# Side-chain changes in a helical minibinder for an Rrf2 family regulator

Target, a BadM/Rrf2 family transcriptional regulator from Desulfovibrionaceae: MQLTTRSRYGLRMLIDIALHGSERPVRIQDIAKRRNISVKYLEQLIRALKKAGFIHSKRGPKGGHILAMAPEDIRVGDVVRALEVRPELTECVGNPDACLIASDCVTRQIWARATASLFKELDAIHVSDLLVQARKSEILGLPCC

Starting binder: HIIKELTEITAGKLIELIEELARLEALQWKDPKNKKKIQIKINAVKKRIEELHPIYMTLMKLQ

Co-folded model of the target and the binder:
Amino acid sequence: MQLTTRSRYGLRMLIDIALHGSERPVRIQDIAKRRNISVKYLEQLIRALKKAGFIHSKRGPKGGHILAMAPEDIRVGDVVRALEVRPELTECVGNPDACLIASDCVTRQIWARATASLFKELDAIHVSDLLVQARKSEILGLPCC
Amino acid sequence: HIIKELTEITAGKLIELIEELARLEALQWKDPKNKKKIQIKINAVKKRIEELHPIYMTLMKLQ
Repeated sequence: MQLTTRSRYGLRMLIDIALHGSERPVRIQDIAKRRNISVKYLEQLIRALKKAGFIHSKRGPKGGHILAMAPEDIRVGDVVRALEVRPELTECVGNPDACLIASDCVTRQIWARATASLFKELDAIHVSDLLVQARKSEILGLPCC
Repeated sequence: HIIKELTEITAGKLIELIEELARLEALQWKDPKNKKKIQIKINAVKKRIEELHPIYMTLMKLQ
């Protein structure tokens, strides 16, 4: 499985844009400062999220980034798929030719089922759910983990 | 004892306001023709949260 730094920071970036972008677009420098993430790394995430249709960018001095769709329509699983090259738990699940034994490997079926179960759970969670929890954690002082 | 009960009531109200904010934001996405009208309601909920949050923080400090 390759639930990597990209997925974690990409989701945190979407949450940040949703929290701070209701009145005007969110600038990448503001995200970088709030989340302690390099601008260069955020630019990579922005390109992937724009390509997937989750955010829009606006140019100019009042420019920045905004959500392209309602947070309740953004499934966590779709964000992970857009940010990860191979989100499957093993390389063989996503590309049978990547494993010489994948065609007759019983263990490939186990990893395929685990990957499907993971995405069943991630697809049931929406960015709107994460926004509610982020606000509760911030305002009530609750642990975010 | 009384401070704990007030804290729980205030936290419960803040949770209700946060959930109402989420509902209004979802409505705003679904009804862009009324974006500004819904924004007024959103701003009212945000103001209520801003008024209650320092009360909650004071109550937490007193415990």

The site centres on a helical stretch of the target bearing R135, K136, I139 and L140, and extends to its S22 and its L67–P71 segment. The binder meets it with two helices, with positions 14 to 29 contributing from the first and 46 to 56 from the second. All structures and binding effects described here are computed, and none has been measured. Each design alters the running best, initially the starting binder.

## Design 1: L14E/Y56F

Binder L14 rests against target I139 and L140, while Y56 touches L140 and hydrogen-bonds to its backbone. The design is predicted to bind worse, and no reliable placement emerges. A charge beside nonpolar side chains may be costly, as may the lost hydroxyl.

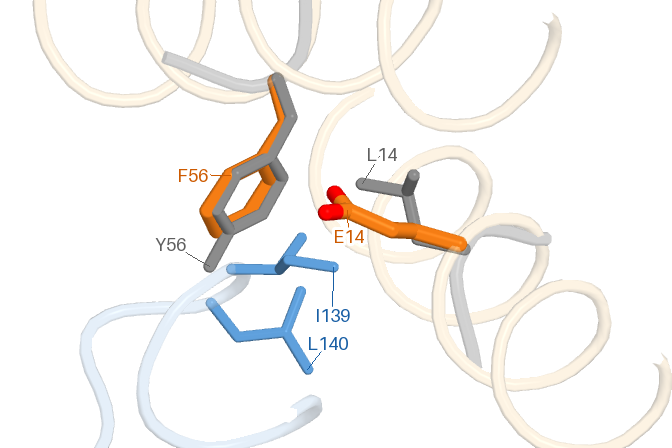
L14E and Y56F near target I139 and L140, overlaid on the earlier pose, with old side chains gray, new ones orange and target residues blue. In every panel, a dashed line is a polar contact in that particular model; the description keeps to bonds found in a majority of the models.

## Design 2: A11V/Y56D

Binder A11 only grazes target L140, the partner of Y56. This pair is inferior by the score, and its position on the target is uncertain. Aspartate probably makes a poor substitute for a ring lying against leucine, although valine could also contribute.

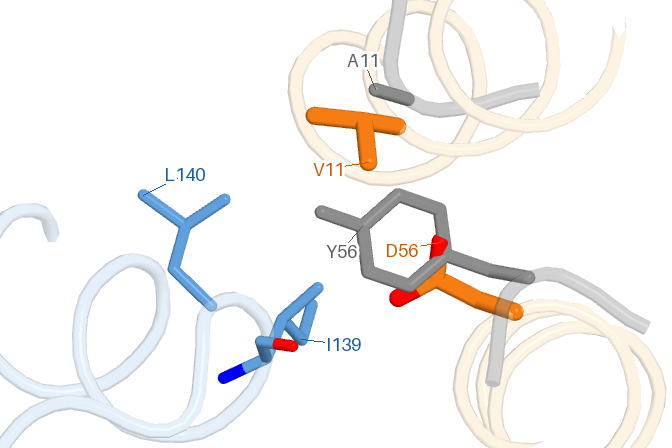
A11V and Y56D with target I139 and L140.

## Design 3: I18Y/L21W/W29Y

In the first helix, I18 contacts target R135, K136 and I139, L21 contacts R135, and W29 lies along target L67–P71. Predicted binding is worse, with no dependable model of the complex. Two larger side chains may crowd the target helix, while tyrosine offers less surface than tryptophan.

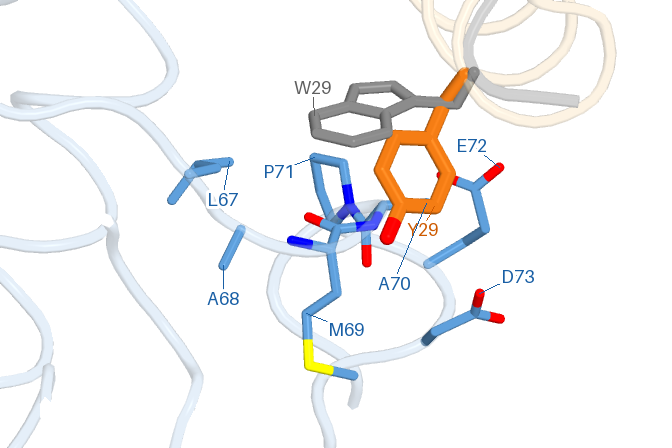
W29Y overlaid on the earlier pose, beside target L67–D73.

## Design 4: H1N/A26S/H53R

Binder H1 has no lasting contact, A26 brushes target E72, and H53 lies against target I139 and hydrogen-bonds to its backbone. The design is superior by the score and becomes the running best.

N1 stays free, but S26 hydrogen-bonds to target E72. R53 keeps histidine's contacts and adds a bond to the target E138 backbone. Arginine's reach and multiple donors plausibly suit the carbonyls near a helix end, though either new bond could account for the gain.

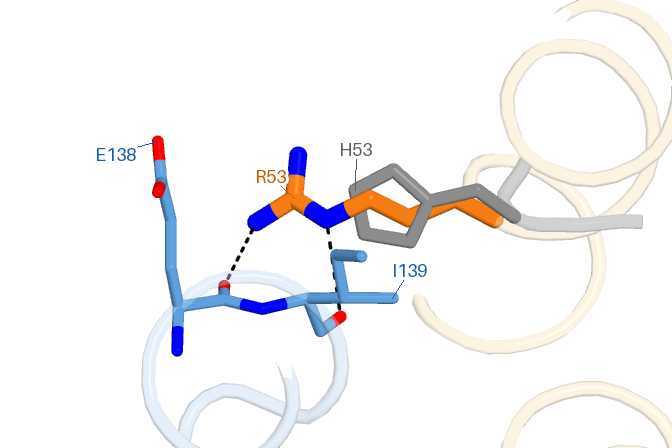
H53R with target E138 and I139.

## Design 5: W29F/I49W/R53W

Binder W29 covers target L67–P71, I49 touches target I139, and R53 contacts I139 and bonds to the E138 and I139 backbone. The result is far inferior by the score and cannot be placed with confidence. Two tryptophans may overfill the space around I139, and position 29 again loses ring area.

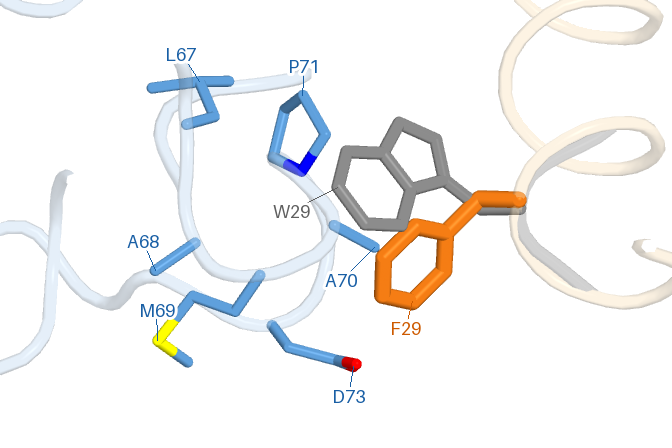
W29F overlaid on the earlier pose, near target L67–P71 and D73.

## Design 6: L6K/A22Y/M60K

Neither L6 nor M60 engages the target steadily, and A22 scarcely reaches target V132. This design is predicted to bind better, so all three changes carry forward.

Y22 now lies against target L131 and V132, K60 hydrogen-bonds to the target L140 backbone, and K6 remains free. Binder I15 gains contact with target K136, and binder Q39 with target S22. Covering more nonpolar surface, together with these additions, seems to outweigh the hydrogen bonds lost from binder S26, Y56 and R53 (its bond to E138).

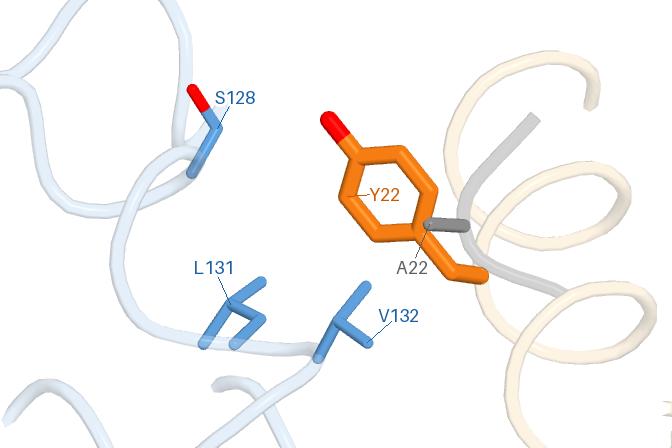
A22Y with target S128, L131 and V132.

## Design 7: K30R/N43D/K60M

Binder K30 is at the fringe of target E72, N43 hydrogen-bonds to target E23, and K60 bonds to the target L140 backbone. Together the changes are predicted to bind much worse.

R30 forms salt bridges with target E72 and D73. However, D43 sets a negative charge beside E23, M60 loses the backbone bond, and binder Y22 leaves target L131. The repulsion and lost contacts probably cost more than the new bridges return.

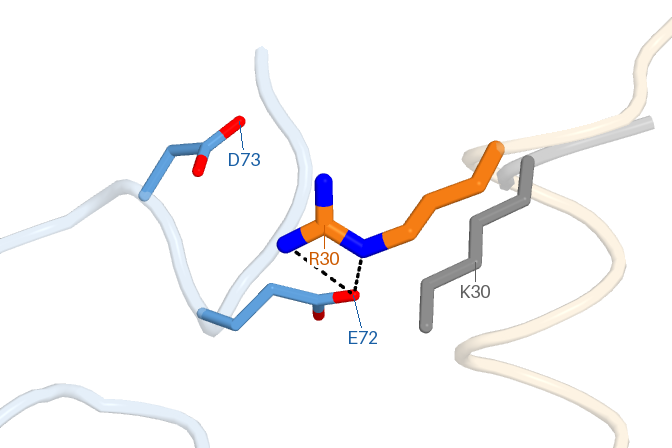
K30R with target E72 and D73.

## Design 8: E19D/R48E

Binder E19 forms a salt bridge with target K136, whereas R48 has no regular partner. By the score, the design is far inferior.

D19 keeps the bridge and E48 remains free, so the direct contacts do not explain the drop. Binder I15 and Q39 lose their contacts with target K136 and S22, respectively, which may reflect a small shift of the binder.

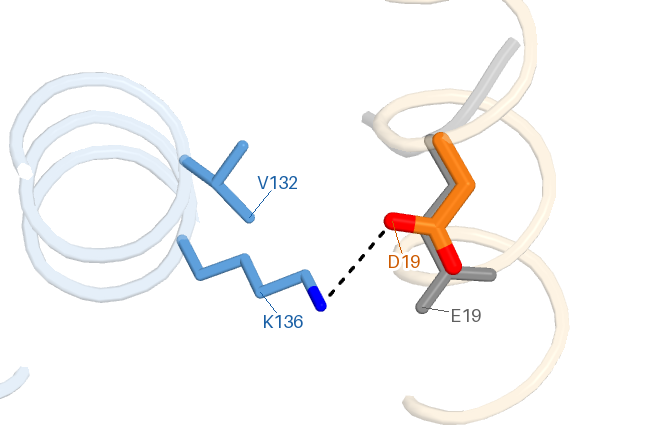
E19D with target V132 and K136.

## Design 9: Y22A/K47E/R53H

Binder Y22 covers target L131 and V132, K47 makes no steady contact, and R53 touches target I139 and bonds to its backbone. The design is predicted to bind worse.

H53 preserves both interactions and E47 stays free, but A22 makes only glancing contact with V132. Losing the ring is the likeliest cause, although the I15 and Q39 contacts disappear here too.

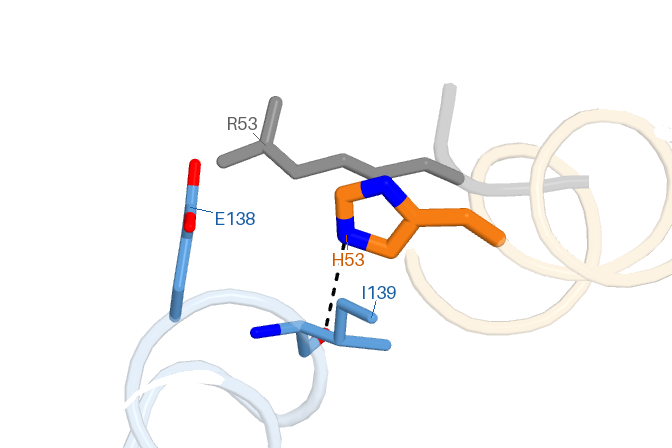
R53H with target E138 and I139.

## Design 10: I18V/Y22I/E25D

Binder I18 spans target R135, K136 and I139, Y22 meets target L131 and V132, and E25 pairs with R135. Predicted binding is much worse.

V18 no longer reaches K136, I22 trades L131 for R135, and D25 retains the salt bridge. Binder L14 also loses target L140, and L21 loses R135. Three smaller side chains appear to loosen the fit along the first helix.

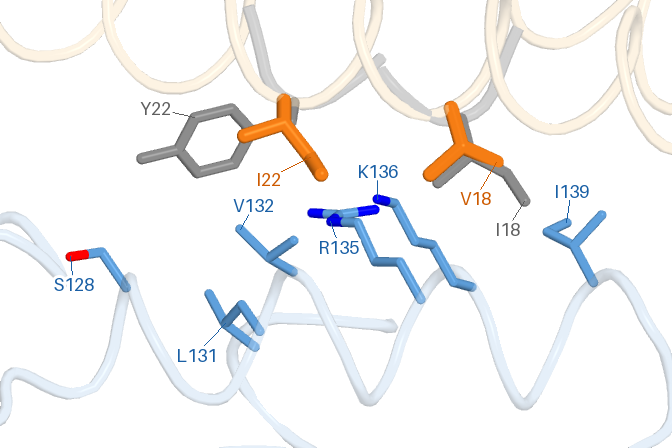
I18V and Y22I with target S128, L131, V132, R135, K136 and I139.

## Design 11: A11R/E19L

Binder A11 has no steady contact in the running best, and E19 is paired with target K136. The design is far superior by the score and takes over as the running best.

R11 lies against target L140, presumably using its hydrocarbon stem, and L19 exchanges the salt bridge for contact with target V132. Binder Y22 and Q39 gain hydrogen bonds to the backbone of target S128 and E23, respectively, although binder K46 now sits near the like charge of target R135. Nonpolar contact may be worth more than a salt bridge at position 19, but the effects of the two changes cannot be separated.

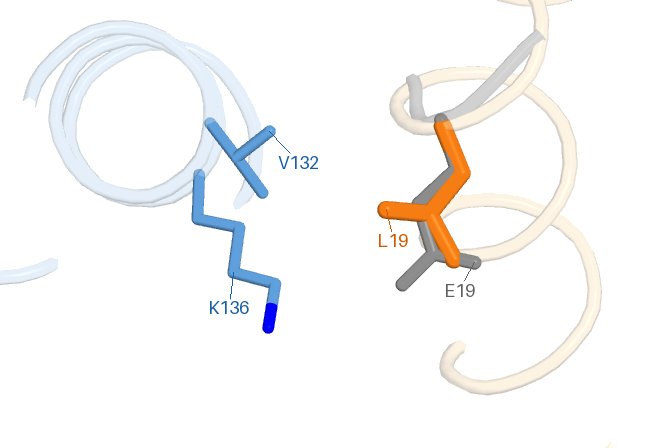
E19L with target V132 and K136.

## Design 12: I15L/Y22L/Q28M

Binder I15 touches target K136, Y22 covers target L131 and V132 while bonding to the S128 backbone, and Q28 skims target S22. This combination is predicted to bind much worse.

L15 keeps K136, and M28 has no lasting partner. L22 contacts L131, V132 and R135 but cannot make the side-chain hydrogen bond. Binder R11, L14 and L19 lose target L140, I139 and V132, respectively, suggesting that even conservative changes can unseat the helix.

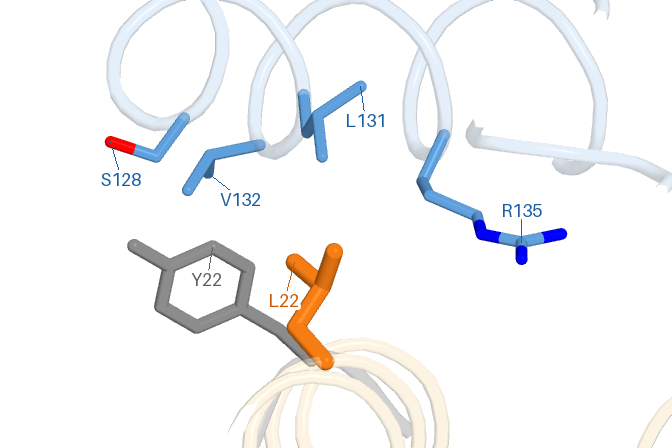
Y22L with target S128, L131, V132 and R135.

## Design 13: L21E/N43R/M57L

Binder L21 leans on target R135, N43 hydrogen-bonds to target E23, and M57 touches target L140. The score is about level, and the running best stands.

E21 forms a salt bridge with R135 and R43 forms one with E23. Meanwhile binder E25 loses its own bridge to R135, and L57 makes only marginal contact with target I139 and L140. Gains and losses apparently cancel.

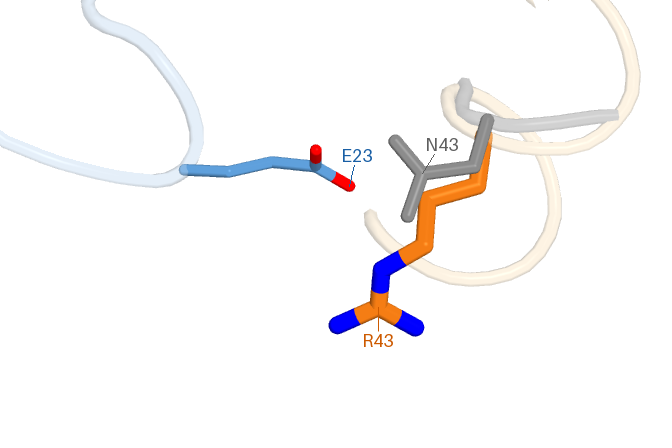
N43R with target E23.

## Design 14: L19K/E25P/Y56F

Binder L19 contacts target V132, E25 pairs with target R135, and Y56 rests against target L140. The design proves far inferior by the score, with no trustworthy binding mode. Proline probably disrupts the first helix as well as removing a bridge, and lysine may be repelled by target K136.

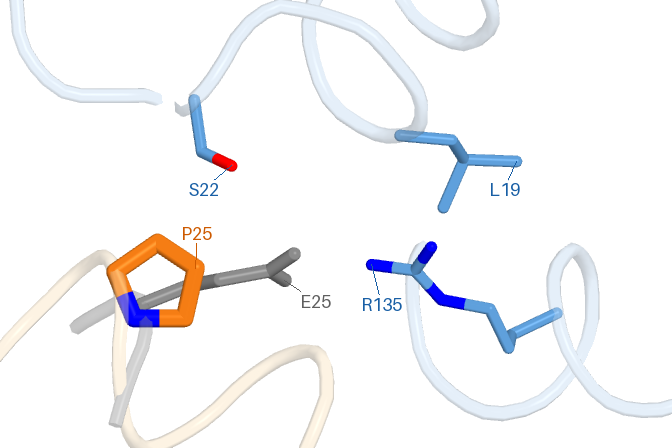
E25P overlaid on the earlier pose, near target L19, S22 and R135.

## Design 15: T10I/A44K

Neither T10 nor A44 of the binder has a steady target contact. Predicted binding is essentially unchanged, and the changes are not kept. I10 and K44 are equally unengaged, which probably explains the tolerance.

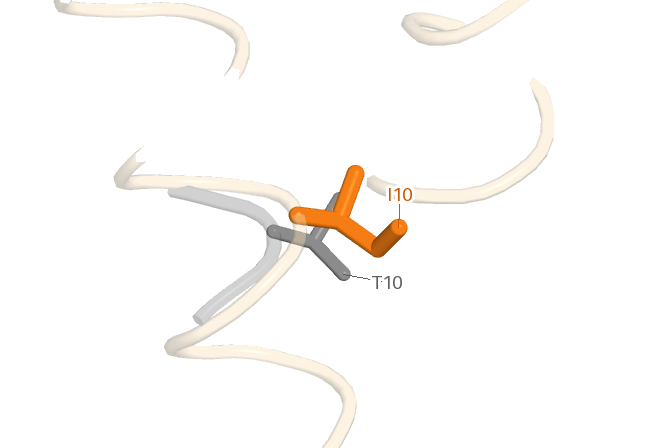
T10I, with no target residue close enough to be drawn.

## Design 16: Y22E/R53F/Y56F

Binder Y22 engages target S128, L131 and V132, R53 touches and hydrogen-bonds to target I139, and Y56 contacts target L140. The design is predicted to bind much worse, and its placement is unresolved. Glutamate would bring charge to a nonpolar patch, and phenylalanine cannot supply arginine's hydrogen bond. The share due to Y56F is unknown.

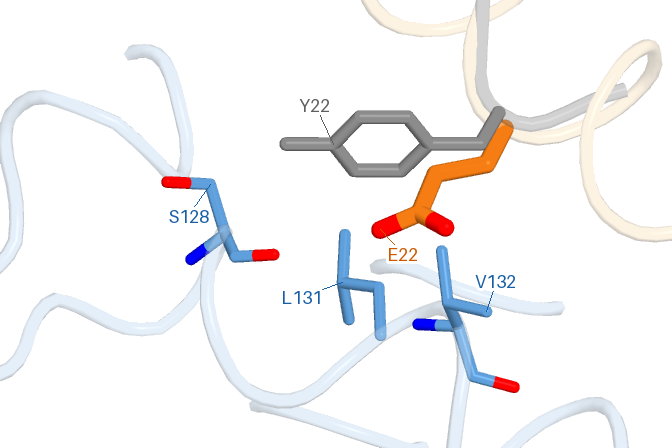
Y22E overlaid on the earlier pose, beside target S128, L131 and V132.

## Design 17: I15M/I18P/L21F

Binder I15 meets target K136, L21 meets target R135, and I18 touches both as well as I139. These changes are far inferior by the score and yield no credible arrangement of the complex. A proline at the heart of the binding helix is the likeliest cause, though the other changes may add to it.

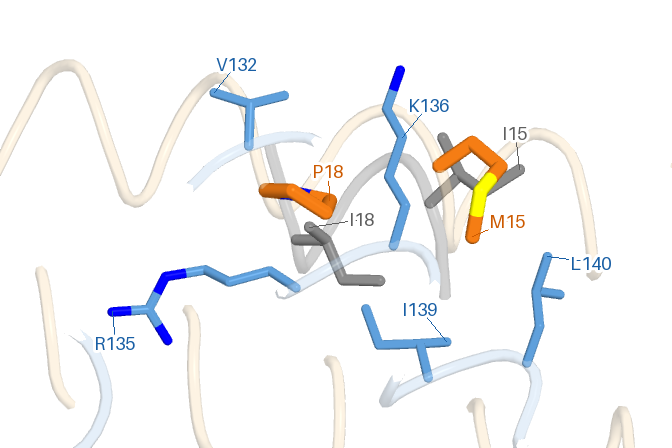
I18P and I15M with target V132, R135, K136, I139 and L140.

## What the target wants from a binder

The best overall is design 11, which carries H1N/L6K/A11R/E19L/A22Y/A26S/H53R/M60K. It has a confidently modelled interface and is predicted to bind much better than the starting binder.

Final binder: NIIKEKTEITRGKLIELILELYRLESLQWKDPKNKKKIQIKINAVKKRIEELRPIYMTLKKLQ

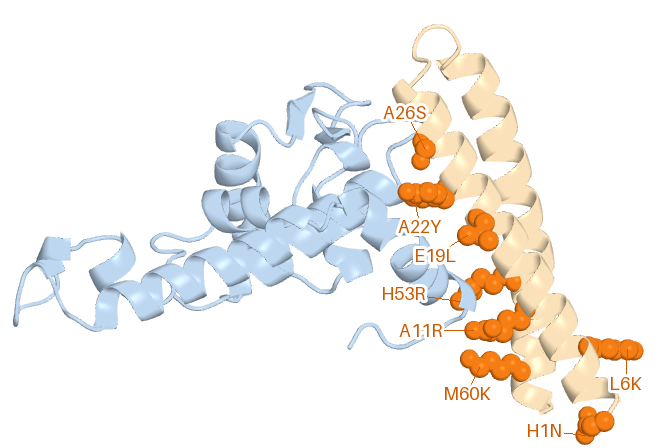
The final complex, with the target pale blue, the binder pale orange and side chains that differ from the start as orange spheres.

The predictions favor close nonpolar contact along target L131–L140. The binder's first helix supplies aliphatic side chains at 14, 15, 18 and 19, the long stem of R11, and a tyrosine at 22 that both covers L131 and V132 and bonds to the S128 backbone. In the second helix, I49, Y56 and M57 surround target I139 and L140, while the long donors R53 and K60 reach their backbone.

Toward the edges, the favored arrangement has tryptophan at 29 against target L67–P71, a glutamate paired with target R135, and polar side chains at 39 and 43 facing target S22 and E23.

The predictions argue against proline within the first helix, smaller side chains at 22 or 29, bulky rings at 18, 49 or 53, and acidic residues facing the nonpolar patches or target E23. Extra salt bridges do not reliably improve predicted binding. Because every design combines changes, these preferences are inferences about individual positions.